# Nanobody mutations against 3-oxoadipate enol-lactonase 2

The target is 3-oxoadipate enol-lactonase 2 from Pseudomonadota.

Target sequence: MTTSMSAYRIGQGPALLLLHGIGSSRTGWDHQISRLKNSFTCIAPDLPGYGDSPDPAEPGLGAIVRGLAAVLDGRSAHVIGVSFGALAALAIARTYPSLVKSLVLADATLGKARERDSDRERWLMHRRALAGNLASRSLERAGEIAAPGAPVGVIEEIAAHMRRARPAGYLAVAQAIFETDAVPWLDRIVQPALIICGDQDSVTGLGVSEALAKHLPRAKLVEVAGAGHAPHIERPDRFAHAVQEFLNELSRTDGAAVTAD

Starting nanobody, numbered sequentially along the chain: QVQLQESGGGLVQAGGSLRLSCAASGTISSIYKMGWYRQAPGKERELVASITDDGSTDYADSVKGRFTISRDNAKNTVYLQMNSLKPEDTAVYYCAVVVRLGDGTRIWKSYWGQGTQVTVSS

All structures and effects on binding described here are computed predictions, not laboratory measurements.

## The CDR loops and the target's helices

Q: Trial 1 mutates the binder's Ser30 to Asn in CDR1, with Asp103 to Gly and Trp108 to Tyr in CDR3. What happens?

A: Predicted binding is greatly reduced. In the parent sequence, Trp108 packs against target Ala213 and Lys214, while Ser30 and Asp103 make no steady contact. The variant cannot be placed reliably on the target, and no single mutation can be blamed.

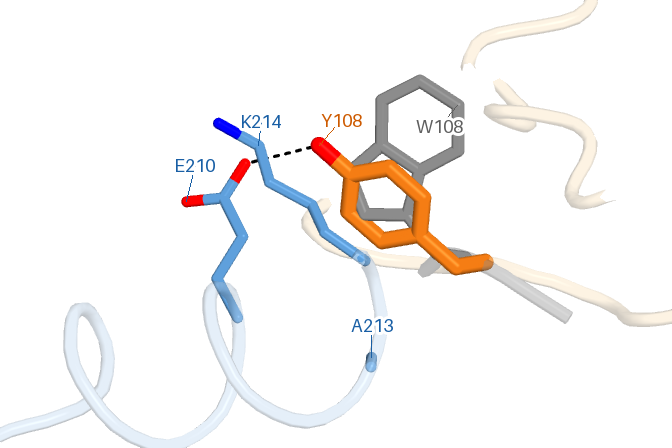
Trp108 to Tyr beside target Glu210, Ala213 and Lys214, with the old side chain gray, the new one orange and the target's residues blue. Each close-up shows one of several predicted models, with close polar atoms joined by dashes; the discussion ignores those that don't recur across predictions.

Q: Trial 2 combines Tyr32 to Gly, Asp58 to Asn and Tyr111 to Phe, one in each CDR. How does it fare?

A: It is a poorer predicted binder, with an uncertain pose. Each mutation removes a contacting group: Tyr32's ring against target Lys214, Asp58's charge paired with target Arg188, and Tyr111's hydroxyl bonded to target Asp261. Any of these losses could contribute.

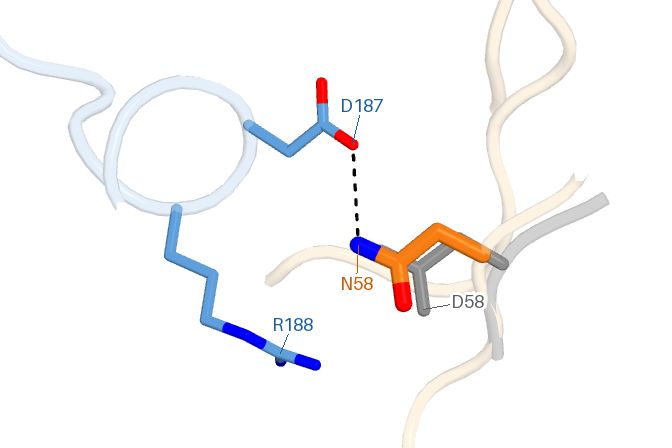
Asp58 to Asn, near target Asp187 and Arg188.

Q: What follows from trial 3's CDR3 mutations, Arg106 to Ser, Trp108 to Ile and Ser110 to Thr?

A: The modelled interface deteriorates sharply. Arg106 only grazes target Glu210 in the parent, but Trp108 lies against that helix and Ser110 hydrogen-bonds to the backbone of target Pro217 and Ala219. The branched replacements may fit these sites poorly, though there is no dependable pose to confirm it.

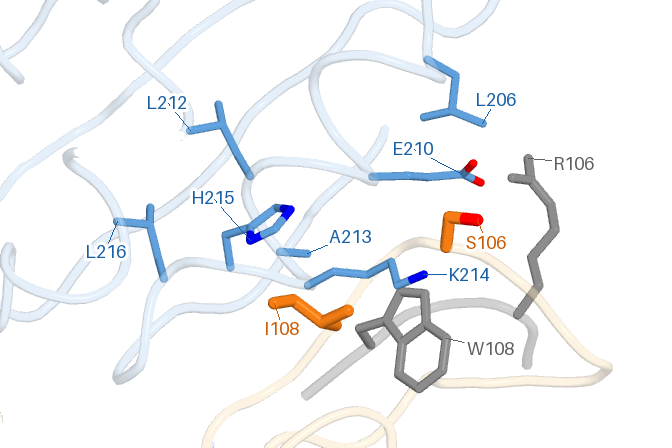
Trp108 to Ile and Arg106 to Ser, overlaid on the parent's pose near target Glu210, Ala213 and Lys214.

Q: Trial 4 makes Asp58 to Tyr and Tyr59 to Arg in CDR2, plus Ile107 to Val in CDR3. What is the effect?

A: Predicted affinity is much lower. In the parent, Asp58 pairs with target Arg188, Tyr59 brushes that arginine, and Ile107 rests on target Leu221. Losing an acid and adding a positive charge near Arg188 could be repulsive, and valine offers less packing surface, but the variant's contacts are unresolved.

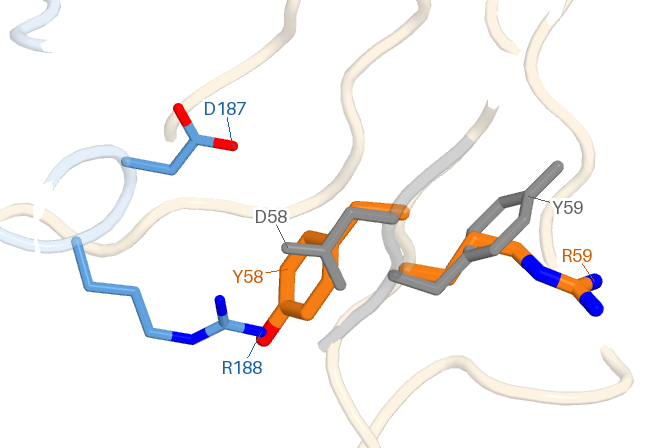
Asp58 to Tyr and Tyr59 to Arg, overlaid on the parent's pose beside target Asp187 and Arg188.

Q: How about trial 5, with Tyr59 to Phe, Ser110 to Glu and Tyr111 to Glu?

A: The combination is predicted to be very harmful, and no clear pose emerges. Glutamate cannot ordinarily donate hydrogen bonds as Ser110 can to the target backbone, and Glu111 might repel target Asp261, Tyr111's partner. Tyr59's lost hydroxyl may also matter.

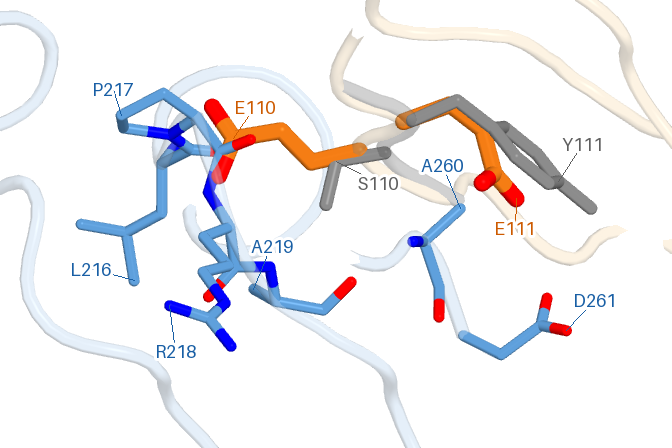
Ser110 to Glu and Tyr111 to Glu, overlaid on the parent's pose with target Pro217, Arg218, Ala219 and Asp261.

## CDR3 opposite target Ala213 and Lys214

Q: Trial 6 changes only Trp108 to Gln. What results?

A: Predicted binding is strongly reduced, with no trustworthy pose. Glutamine can hydrogen-bond but lacks the broad ring that covers target Ala213 and Lys214, suggesting that polarity alone is insufficient here.

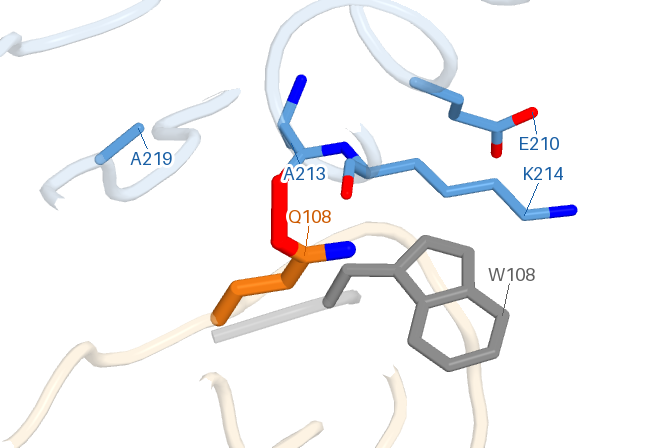
Trp108 to Gln among target Glu210, Ala213, Lys214 and Ala219.

Q: And Trp108 to Thr, in trial 7?

A: This is a far poorer predicted binder, so the starting design remains the parent sequence. The variant's placement is uncertain, but threonine is probably too small to replace tryptophan against the target helix.

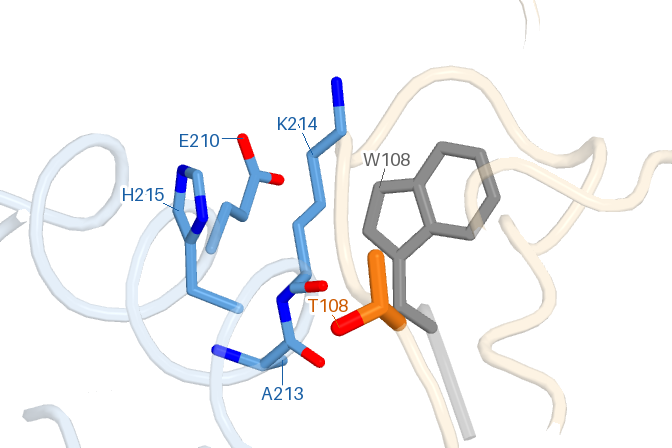
Trp108 to Thr, overlaid on the parent's pose by target Glu210, Ala213, Lys214 and His215.

## CDR1 opposite target Asp187

Q: Trial 8 mutates Lys33 to Arg in CDR1. How does it compare?

A: Predicted affinity is higher, and Arg33 joins the parent sequence. Like lysine, it packs against target Asp187 and forms a salt bridge with it, but it hydrogen-bonds to the side chain of target His215 instead of the backbone. Arginine's broader charged group may span these partners more comfortably. Elsewhere, binder Glu44 gains contact with target Ser98, while Ile107 loses its packing against target Leu221.

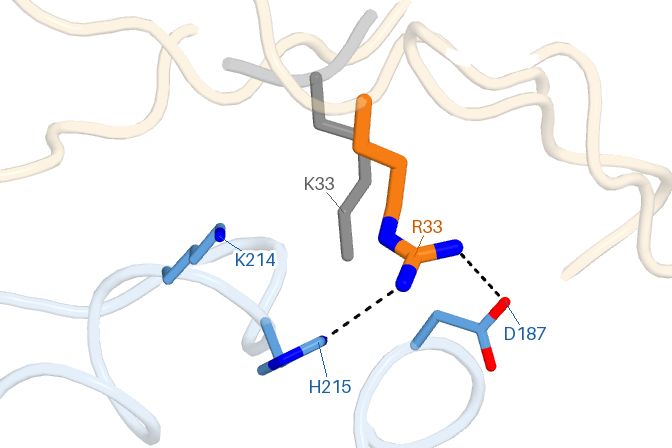
Lys33 to Arg, with target Asp187, Lys214 and His215.

## CDR3 and its neighbouring loops

Q: What does Arg106 to Tyr do in trial 9?

A: The modelled interface deteriorates severely, leaving no reliable pose. Arg106 has no steady target contact in this parent, so the contacts do not explain the result.

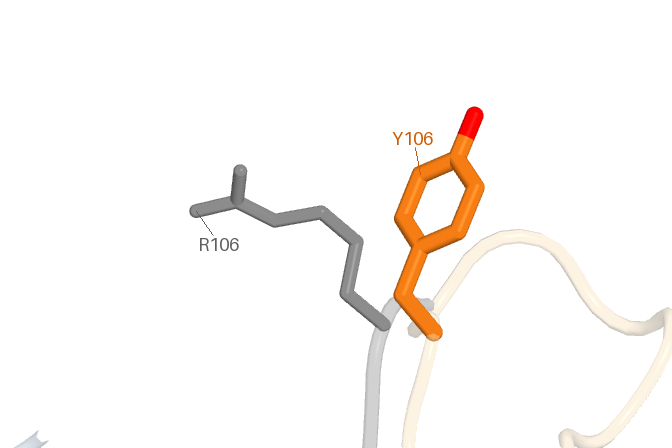
Arg106 to Tyr, overlaid on the parent's pose, with no target residue near enough to draw.

Q: Trial 10 brings together Asp58 to Asn, Tyr59 to Trp and Ser110 to Met. What is the outcome?

A: Predicted affinity is far lower, and the pose is unresolved. The parent holds target Arg188 through Asp58's charge and Tyr59's backbone. Asparagine removes that charge, tryptophan adds bulk, and methionine lacks the hydroxyl that Ser110 offers to target Pro217 and Ala219. Their separate effects are unknown.

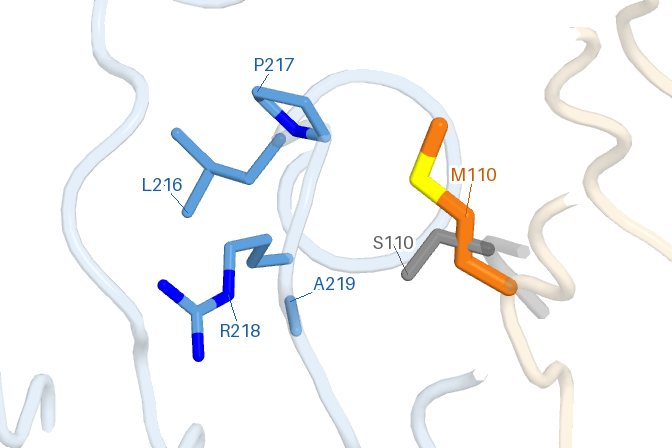
Ser110 to Met beside target Leu216, Pro217, Arg218 and Ala219.

Q: Trial 11 makes Trp108 to Phe. What happens?

A: The mutation is predicted to be very harmful. Phenylalanine could in principle cover target Ala213 and Lys214 as tryptophan does, yet no convincing pose appears. An aromatic ring alone seems insufficient.

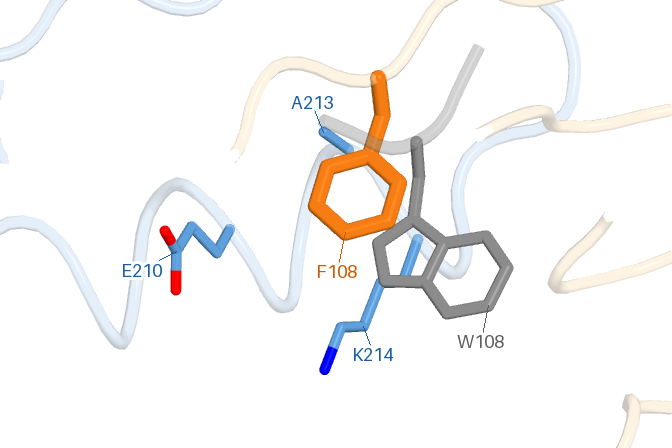
Trp108 to Phe, near target Glu210, Ala213 and Lys214.

Q: Trial 12 makes Trp108 to Tyr. What happens?

A: Predicted binding is improved, and Tyr108 is carried forward with Arg33. It retains packing against target Lys214 but not Ala213, while target Glu210 gains a salt bridge from binder Arg106 and packing from Ile107. Tyrosine and tryptophan both combine a ring with a hydrogen-bond donor, which may be what this site favors, although no such bond is seen. Trial 1 includes the same mutation, so its different result presumably reflects the accompanying mutations or the absence of Arg33.

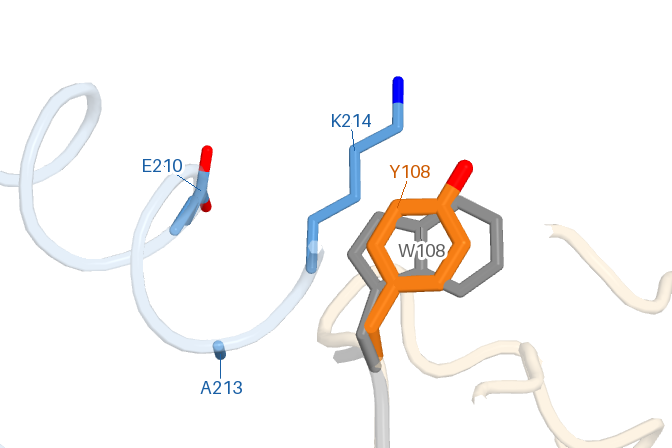
Trp108 to Tyr, near target Glu210, Ala213 and Lys214.

Q: How does Tyr108 to Val fare in trial 13?

A: It gives a much poorer predicted binder that cannot be placed with confidence. Valine has neither ring nor polar group, and probably cannot reproduce tyrosine's fit against target Lys214.

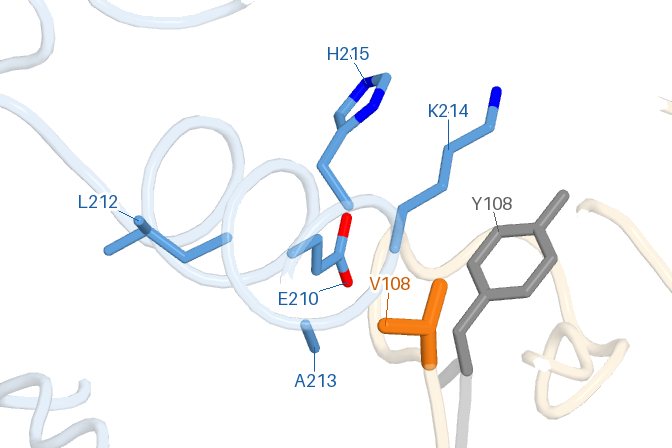
Tyr108 to Val, overlaid on the parent's pose by target Glu210, Ala213 and Lys214.

Q: Trial 14 combines Tyr32 to Lys in CDR1 with Arg106 to Tyr and Lys109 to Glu in CDR3. What is the effect?

A: The modelled interface improves, and all three mutations are kept. The pose shifts: Tyr106 lies against the target strand at Lys220, Leu221 and Val222, whereas Arg106 pairs with target Glu210. Lys32 only grazes target Lys214, giving up Tyr32's packing there and on His215. Position 109, previously without steady contact, now lightly touches target Ala219 and Lys220.

Elsewhere, binder Thr52 packs against target Lys214, Asp53 forms a salt bridge with that lysine, and Arg100 pairs with target Glu210. Arg33's hydrogen bond to target His215 and Ile107's packing against target Glu210 disappear. Tyr106 alone is predicted to be very harmful in trial 9, so its fit probably depends on context, and no single mutation earns the credit.

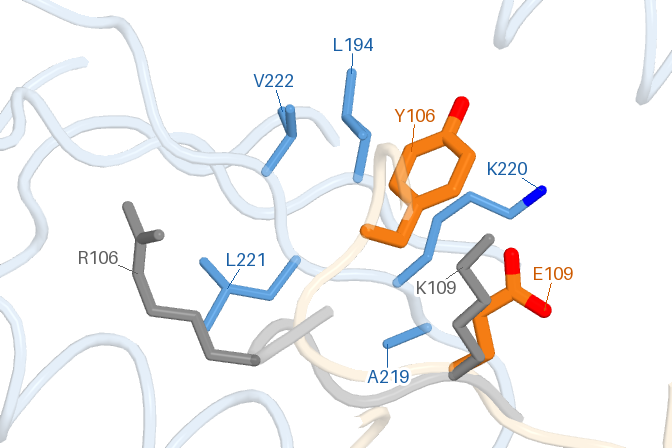
Arg106 to Tyr and Lys109 to Glu beside target Ala219, Lys220, Leu221 and Val222, with the earlier binder overlaid on the new pose.

## The whole interface

The best design is a far better predicted binder than the start. It carries Tyr32 to Lys, Lys33 to Arg, Arg106 to Tyr, Trp108 to Tyr and Lys109 to Glu.

Final sequence: QVQLQESGGGLVQAGGSLRLSCAASGTISSIKRMGWYRQAPGKERELVASITDDGSTDYADSVKGRFTISRDNAKNTVYLQMNSLKPEDTAVYYCAVVVRLGDGTYIYESYWGQGTQVTVSS

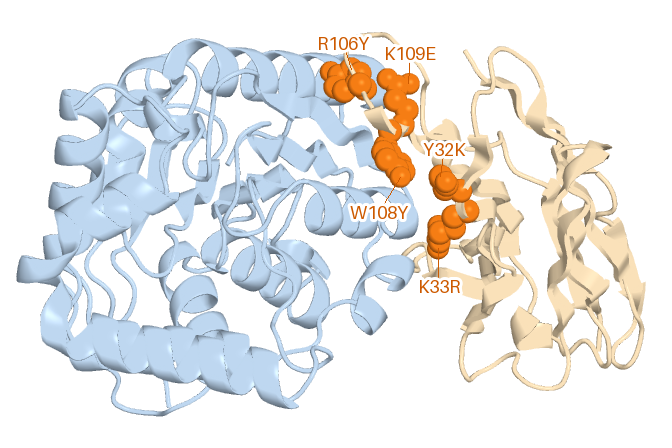
The final complex, with the target pale blue, the binder pale orange and the mutated side chains as orange spheres.

The predictions favor complementary charges along the target's helices: binder Arg33 with target Asp187, Asp58 with Arg188, Asp53 with Lys214, and Arg100 with Glu210. Binder framework residues Tyr37 and Trp112 supply aromatic packing around target Pro217, though neither is varied here.

In CDR3, they favor a segment running along the target strand. Tyr106 and Ile107 provide packing, and the backbones of Ile107 and Tyr108 hydrogen-bond to target Leu221. Ser110's small hydroxyl side chain appears suited to the backbone of target Pro217 and Ala219, although it is never mutated alone.

The clearest preference is for an aromatic ring bearing a polar group at binder position 108, where Gln, Thr, Val and Phe are each predicted to be very harmful. The predictions also argue against introducing Tyr106 without its accompanying mutations and, more tentatively, against removing Asp58's charge or enlarging Ser110.